# A minibinder against ribosomal protein uS5

The starting design is an 87-residue, four-helix minibinder against small ribosomal subunit protein uS5 from Alphaproteobacteria. All structures and binding effects described here are computed, not measured.

Target sequence: MVRISKKEKQVTESNFKEYAVSYKRVTKVVKGGRKFSLTALFVVGDQKGNVGFGHGKAPEVADAKKKAINQARKNIVRVPLKENRTLHHDVIGVYGASRVILRSAPPGTGIIAGGEVRKVLAALGVQDVVGKSTGSNNENNIIRATFDALLKLSSPKHIAEKRNKKVSEIISNRESTVNHKSIENEVENNTN

Starting design: SEAETLSEAGIRRQVRLMIRLLLGPAPGVDPADIDDPDDESWLSPRARRVLERTMAAMREYMAQNPDVSADEATVVIVEMVLVLLSQ

The two are predicted to dock like this:
């Protein structure tokens, strides 16, 4: 029983796709001089709504890749998809100077997106989507803007808007209490 | 397990993940150096404030919704972080 579950879990994990986004050379200042290494950025996903990204740093490409994939697998998020095919609604993500627009699309459209955004969408497993990035061409910012957009799809739009209003009310009530007391307490309880 | 996920530590771990994905590490912190899921040294002052405010809001939400599932809690965490980041 338990061995069968582990075997099935291992087979499921072996179906993760891995996409290299970038490799960059970095210099690390250590005792005795400079040390060169590589930073890798990878996207991983099961093509069934689970996707993540990660960074790895090592002197060799193979080790940097392995570390990046390991980090990405620790940071998987689940994104709900409409009909296991497309997005529930259109969404915009932002990170730094990068902006990513994702739109749902009818069957047969395919993935229409630039390279970095496409890698995330392919790993996620969408079939029909239009994605566009504007602003900064920094790969890290594009990936993070894409994830910002995907996290805003955590539920159907009308349910998310209703829940967001309820959540906003809880946060607003706490803000009113904090603002009333903030001069005396927040300064003294400031954590850095 | 679902109980571990809904524990204080489990919720805090999820909030850190959302902040890492949405805001990223503090300036000067290399994302490649963040391997420990319980490490909070990478949080900027803004990110730490969002973390603590999200935790406080989640405690209130769970008190008002004692039957919350782990899946619902995850969605609520994302919503709370997004609201706090928009401020």
């Amino acid at each position: 029983m338990v061995r069968i579950s582990k075997k099935e879990k291992q087979v499921t994990e072996s179906n993760f796709k891995e996409y290299a986004v970038s490799y960059k050379r970095v210099t690390k200042v250590v005792k005795g001089g400079r040390k060169f290494s590589l930073t890798a950025l990878f996207v991983v996903g099961d093509q069934k709504g689970n996707v993540g990204f990660g960074h790895g740093k090592a002197p060799e490409v193979a080790d940097a890749k392995k570390k990046a994939i390991n980090q990405a697998r620790k940071n998987i998020v689940r994104v709900p998809l409409k009909e296991n095919r497309t997005l529930h609604h259109d969404v915009i993500g932002v990170y730094g100077a990068s902006r990513v627009i994702l739109r749902s699309a009818p069957p047969g459209t395919g993935i229409i997106a630039g390279g970095e955004v496409r890698k995330v969408l392919a790993a996620l497993g969408v079939q029909d989507v239009v994605g566009k990035s504007t602003g900064s061409n920094n790969e890290n910012n594009i990936i993070r803007a894409t994830f910002d957009a995907l996290l805003k799809l955590s539920s159907p739009k009308h349910i998310a808007e209703k829940r967001n209003k309820k959540v906003s009310e809880i946060i607003s009530n706490r803000e009113s209490t904090v603002n009333h007391k903030s001069i005396e307490n927040e300064v003294e309880n400031n954590t850095n | 397990s679902e109980a571990e996920t809904l524990s204080e530590a489990g919720i805090r771990r999820q909030v850190r993940l959302m902040i890492r994905l949405l805001l990223g590490p503090a300036p000067g912190v290399d994302p490649a150096d963040i391997d420990d899921p319980d490490d909070e040294s990478w949080l900027s002052p803004r990110a730490r404030r969002v973390l603590e405010r999200t935790m406080a809001a989640m405690r209130e939400y769970m008190a008002q919704n004692p039957d919350v599932s782990a899946d619902e809690a995850t969605v609520v965490i994302v919503e709370m972080v997004l609201v706090l980041l928009s401020q």

The binder's second helix lies against target Phe53, Val77 and Leu151, and the following loop reaches target His55, Lys57 and Gln71. Its third and fourth helices meet the target's helical stretch from Arg163 to Glu175. Each variant is made from, and compared with, the baseline, meaning the best design so far.

## Pro31Tyr

With Pro31Tyr in place, the binder is predicted to underperform the baseline. The loop proline rests on target His55 and makes a backbone hydrogen bond to Gln71. The variant cannot be placed reliably, so excess bulk is only a possible explanation. Proline stays.

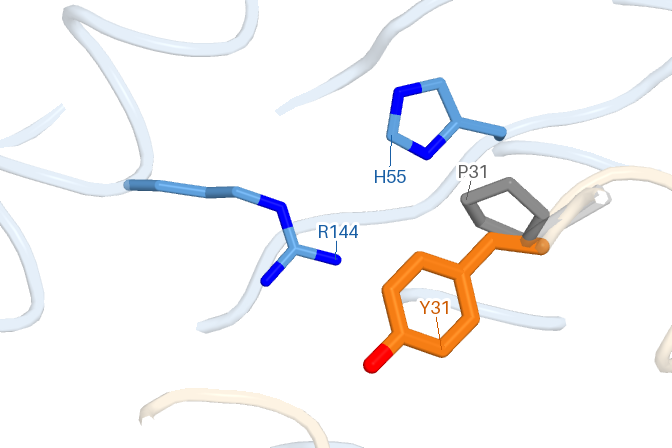
Pro31Tyr beside target His55 and Arg144, with the old side chain gray, the new one orange and target residues blue. In every panel, a dashed line is a polar contact in that particular model; the text counts only contacts that most of the models share.

## Arg49Glu

Following Arg49Glu, the target is expected to be bound about as well as by the baseline. Neither side chain at this third-helix position touches the target consistently, which probably explains why reversing the charge is tolerated. The swap is not kept.

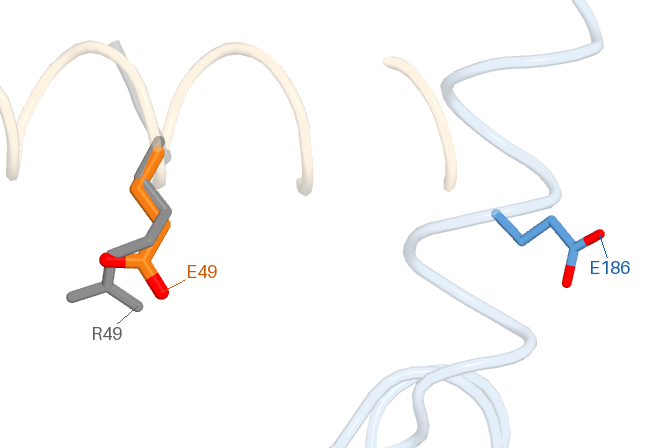
Arg49Glu with target Glu186.

## Leu17Ala

The swap Leu17Ala brings a decline in predicted binding. Leucine, on the second helix, lies against target Asn75 and Val77. Alanine may be too short to reach them, though the variant's placement is uncertain. The baseline stands.

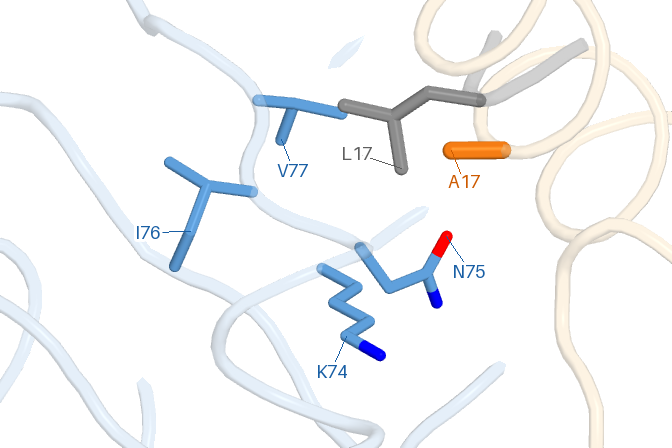
Leu17Ala with target Lys74, Asn75, Ile76 and Val77.

## Val75Arg

With Val75Arg, the binder far outperforms the baseline in predicted binding. Like valine, this fourth-helix arginine leans on target Arg163, but it also hydrogen-bonds to the backbone of target Arg78. Meanwhile, Arg163 changes its salt-bridge partner from binder Glu79 to Glu72. A long side chain that donates a hydrogen bond to the target backbone plausibly accounts for the gain. Arg75 is carried forward.

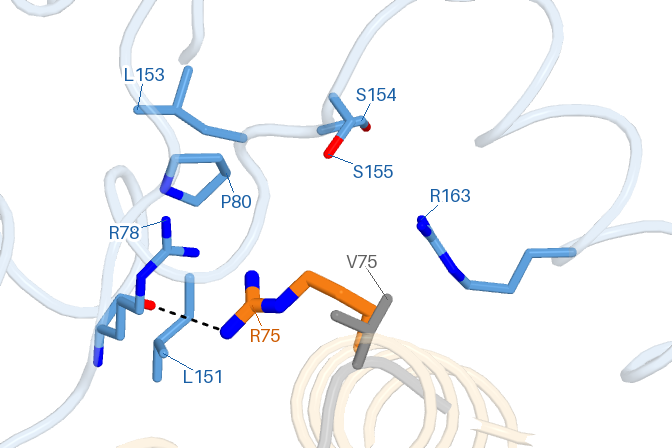
Val75Arg with target Arg78, Leu151, Leu153 and Arg163.

## Ala32Asp

After Ala32Asp, the target is expected to be bound far worse than by the baseline. The loop alanine fits against target His55 and Gly56. Aspartate gains a salt bridge to target Arg144 but leaves Gly56, and binder Arg20 and Ile34 lose backbone hydrogen bonds to the target. The charge pair seems to come at the expense of the surrounding fit, and alanine stays.

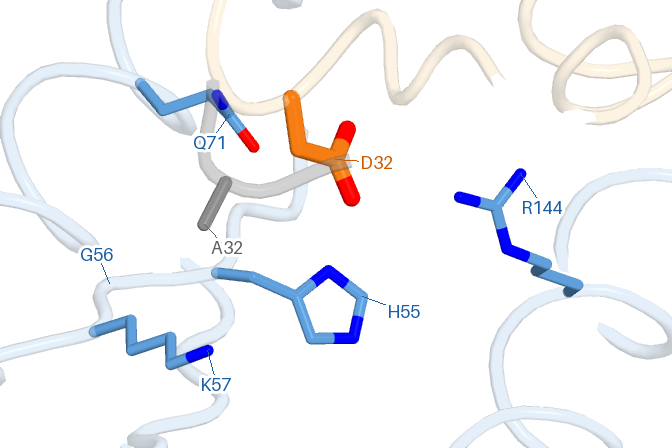
Ala32Asp with target His55, Gly56, Gln71 and Arg144.

## Ala32Gly

The same position is trimmed by Ala32Gly, and the computed outcome is a steep decline. Glycine only grazes target His55, Gly56 and Lys57. Alanine's methyl group likely supplies close packing and may also restrain the loop. The swap is dropped.

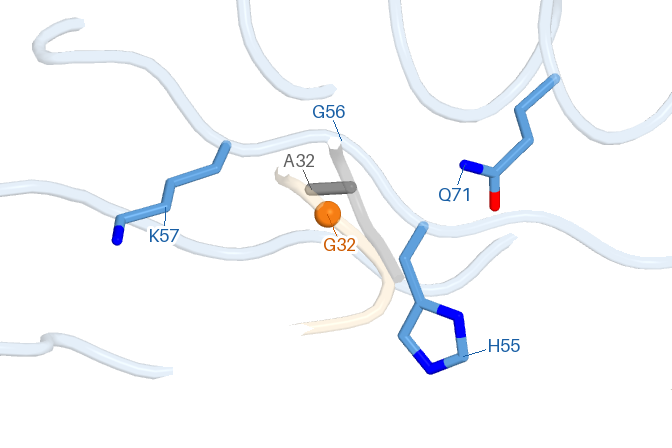
Ala32Gly with target His55, Gly56 and Lys57.

## Arg75Asp

With Arg75Asp in place, the binder is predicted to fall far below the baseline. Aspartate forms a salt bridge with target Arg163, but binder Glu72 loses its own, and the hydrogen bond to the target's Arg78 backbone disappears. One charge pair apparently just replaces another, leaving nothing to make up for arginine's reach. Arg75 remains.

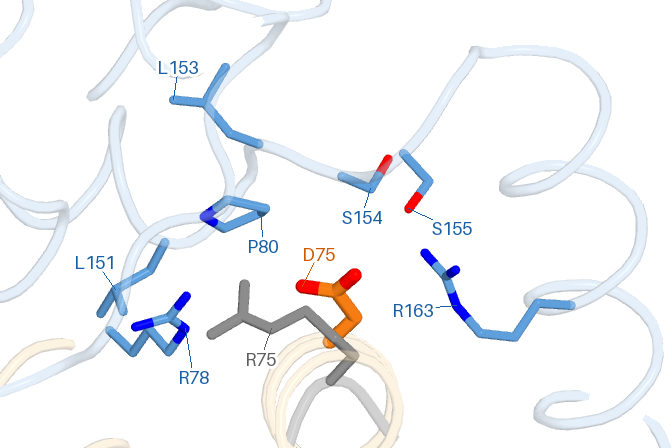
Arg75Asp with target Arg78 and Arg163.

## Leu17Lys

Following Leu17Lys, the target is expected to be bound better than by the baseline. Lysine gives up leucine's contact with target Val77, still lies along Asn75 and adds a hydrogen bond to the Ile76 backbone. Binder Arg20 also settles against target Gln71. Lysine's carbon chain seems to preserve some packing while its amine finds a polar partner. Lys17 joins Arg75 in the baseline.

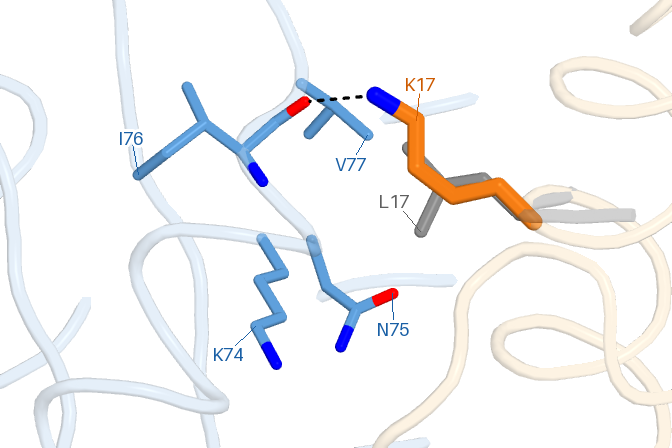
Leu17Lys with target Asn75, Ile76 and Val77.

## Pro31Glu

The swap Pro31Glu leaves predicted binding essentially unchanged. Glutamate preserves proline's contacts with target His55 and Gln71 and adds a salt bridge to Arg144. The cost of shedding water or loosening the loop may offset that bridge. Proline is retained.

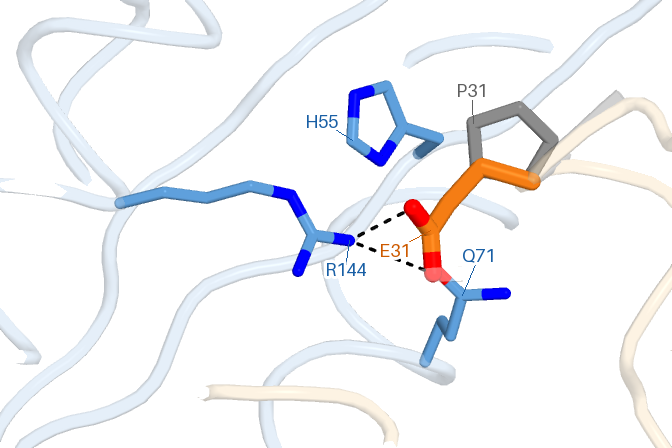
Pro31Glu with target His55, Gln71 and Arg144.

## Val68Ala/Asp71Glu/Arg75Ala

With Val68Ala/Asp71Glu/Arg75Ala, the binder is predicted to underperform the baseline. Position 68 has no lasting target contact in either form, while position 71 loses a salt bridge to target Arg78. In this baseline, Arg75 hydrogen-bonds to the backbone of target Leu151 and Leu153, whereas alanine only touches Arg163. Losing those bonds is a plausible cause, but the swaps are not separated here. None is kept.

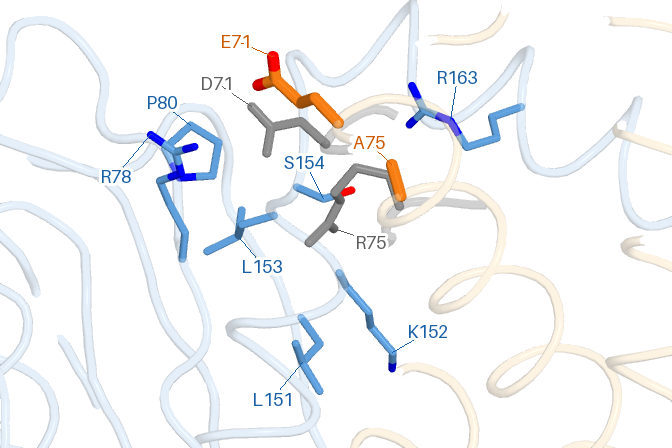
Arg75Ala and Asp71Glu with target Arg78, Leu151, Leu153 and Arg163.

## Arg75Asp alongside Lys17

When Arg75Asp is repeated with Lys17 present, the target is expected to be bound far worse than by the baseline. Aspartate again displaces binder Glu72 as the partner of target Arg163, and the bonds to the target's Leu151 and Leu153 backbone vanish. Reaching the backbone appears to matter more than relieving the like-charge pairing with Arg163. Arginine stays.

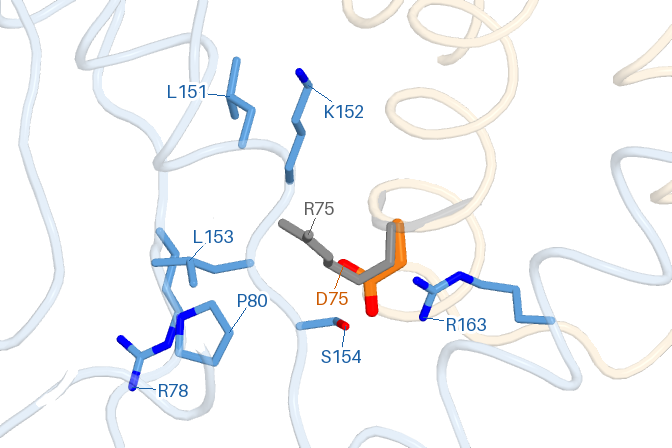
Arg75Asp with target Leu151, Leu153 and Arg163.

## Thr5Glu/Leu21Ile/Leu84Phe

The binder receives Thr5Glu/Leu21Ile/Leu84Phe, and the predicted outcome is an improvement. Position 5 makes no consistent target contact before or after. Ile21 keeps leucine's contact with target Phe53 and gains a backbone hydrogen bond to Arg144, while Phe84 takes over the packing against target Ile171. Binder Glu79 also regains its salt bridge to target Arg163. A better hydrophobic fit at 21 or 84 could be responsible, though no single swap can be credited. All three are carried forward.

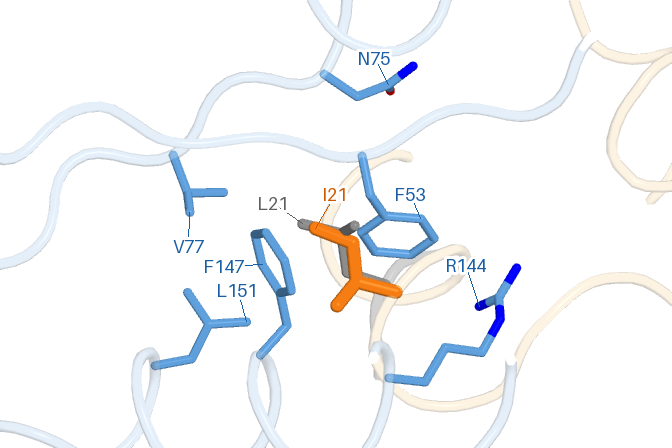
Leu21Ile with target Phe53, Val77, Arg144 and Leu151.

## Ala56Val/Tyr61Met/Leu82Gln

With Ala56Val/Tyr61Met/Leu82Gln in place, modelled binding falls short of the baseline. Position 56 only brushes target Arg174 either way. Met61 keeps tyrosine's contact with target Ile170 but not Lys166, which also loses its hydrogen bond from binder Asn65. Gln82 trades packing against target Lys152 for a hydrogen bond to the Leu151 backbone. Lost packing at either site may explain the decline, and the set is dropped.

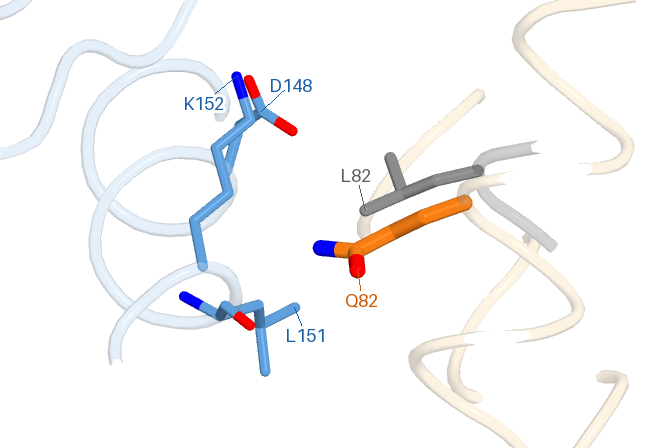
Leu82Gln with target Asp148, Leu151 and Lys152.

## Asp71Glu

Following Asp71Glu alone, the target is expected to be bound about as well as by the baseline. Aspartate scarcely reaches target Arg78 here, while the longer glutamate forms a salt bridge with it, to no evident benefit. This tolerance points toward Arg75Ala as the liability in the earlier combination, although the baseline differs. Asp71 stays.

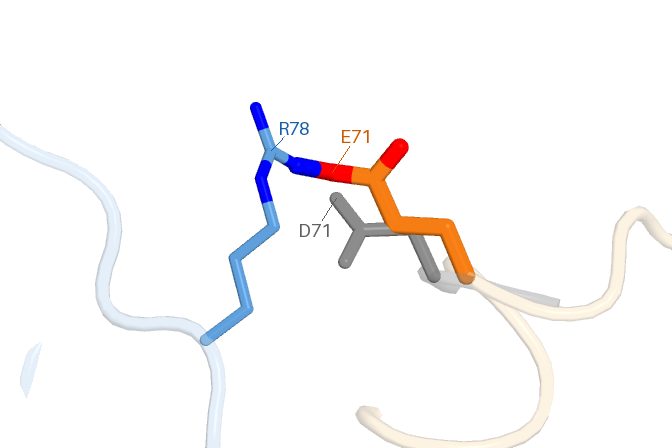
Asp71Glu with target Arg78.

## Asp35Asn

The loop swap Asp35Asn produces no clear change in computed binding. Both residues make a backbone hydrogen bond to target Lys74, and asparagine adds a hydrogen bond to Gln71. The negative charge seems dispensable, but the baseline is left as it is.

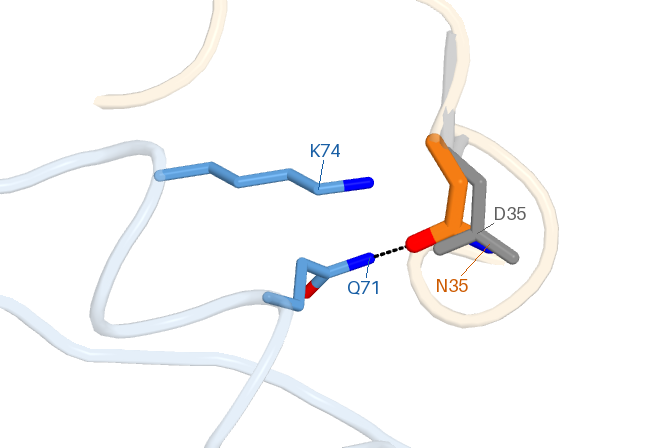
Asp35Asn with target Gln71 and Lys74.

## Ser1Asn/Pro31Asp/Ala32Asp

With Ser1Asn/Pro31Asp/Ala32Asp, the binder is predicted to underperform the baseline by a wide margin. Neither residue at position 1 holds a target contact. Asp31 keeps proline's contacts and adds a salt bridge to target Arg144. Asp32 extends alanine's packing to target Lys57, which loses its salt bridge with binder Asp33. Ala32Asp is the likeliest cause, given its effect alone. None of these swaps is kept.

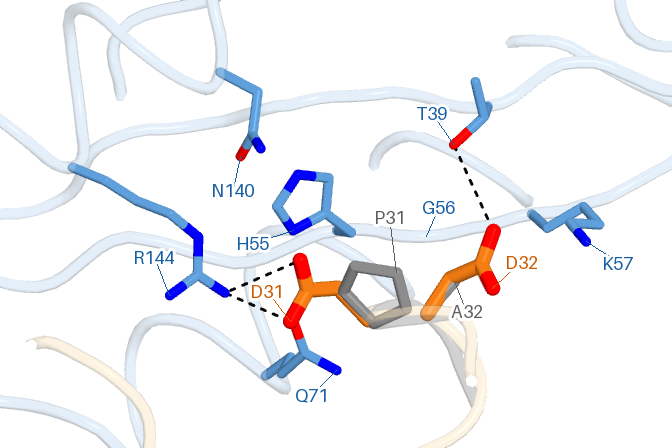
Ala32Asp and Pro31Asp with target His55, Gly56, Lys57 and Arg144.

## The final design and what uS5 favors

The best design overall carries Thr5Glu/Leu17Lys/Leu21Ile/Val75Arg/Leu84Phe. It is predicted to bind far better than the start, and its interface is modelled with confidence.

Final design: SEAEELSEAGIRRQVRKMIRILLGPAPGVDPADIDDPDDESWLSPRARRVLERTMAAMREYMAQNPDVSADEATRVIVEMVLVFLSQ

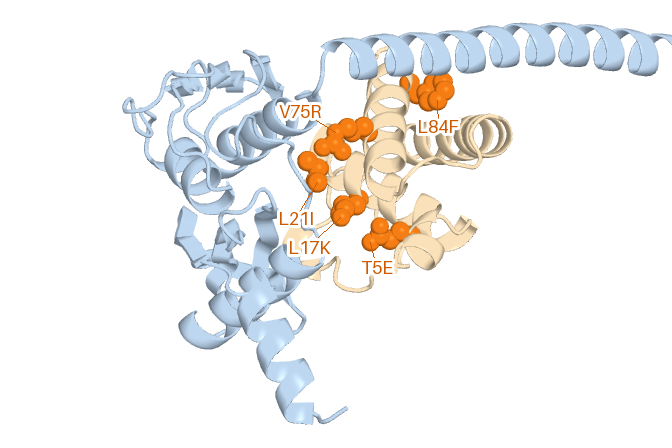
The final complex, with the target pale blue, the binder pale orange and side chains that differ from the start as orange spheres.

The predictions favor long, positively charged hydrogen-bond donors at binder positions 17 and 75. Lys17 reaches the target's Ile76 backbone. Arg75 is the best residue tried at its position, but its backbone partners vary and only its packing against target Arg163 persists in the final model, so the reason remains tentative.

Packing appears to carry much of the rest: binder Ile21 on target Phe53, Phe84 on Ile171, Tyr61 on Lys166 and Ile170, and Leu82 on Lys152. The case for hydrophobic or aromatic side chains at these sites rests on combined swaps. In the binder's loop, the predictions strongly favor alanine at 32 and accept proline or glutamate at 31.

The choices they disfavor are aspartate at 32 or 75, glycine at 32, alanine at 17 and tyrosine at 31. Although this target surface is rich in arginine, no variant that introduces an acidic residue to pair with one improves predicted binding. Close packing and side chains that reach the target backbone look like the better priorities.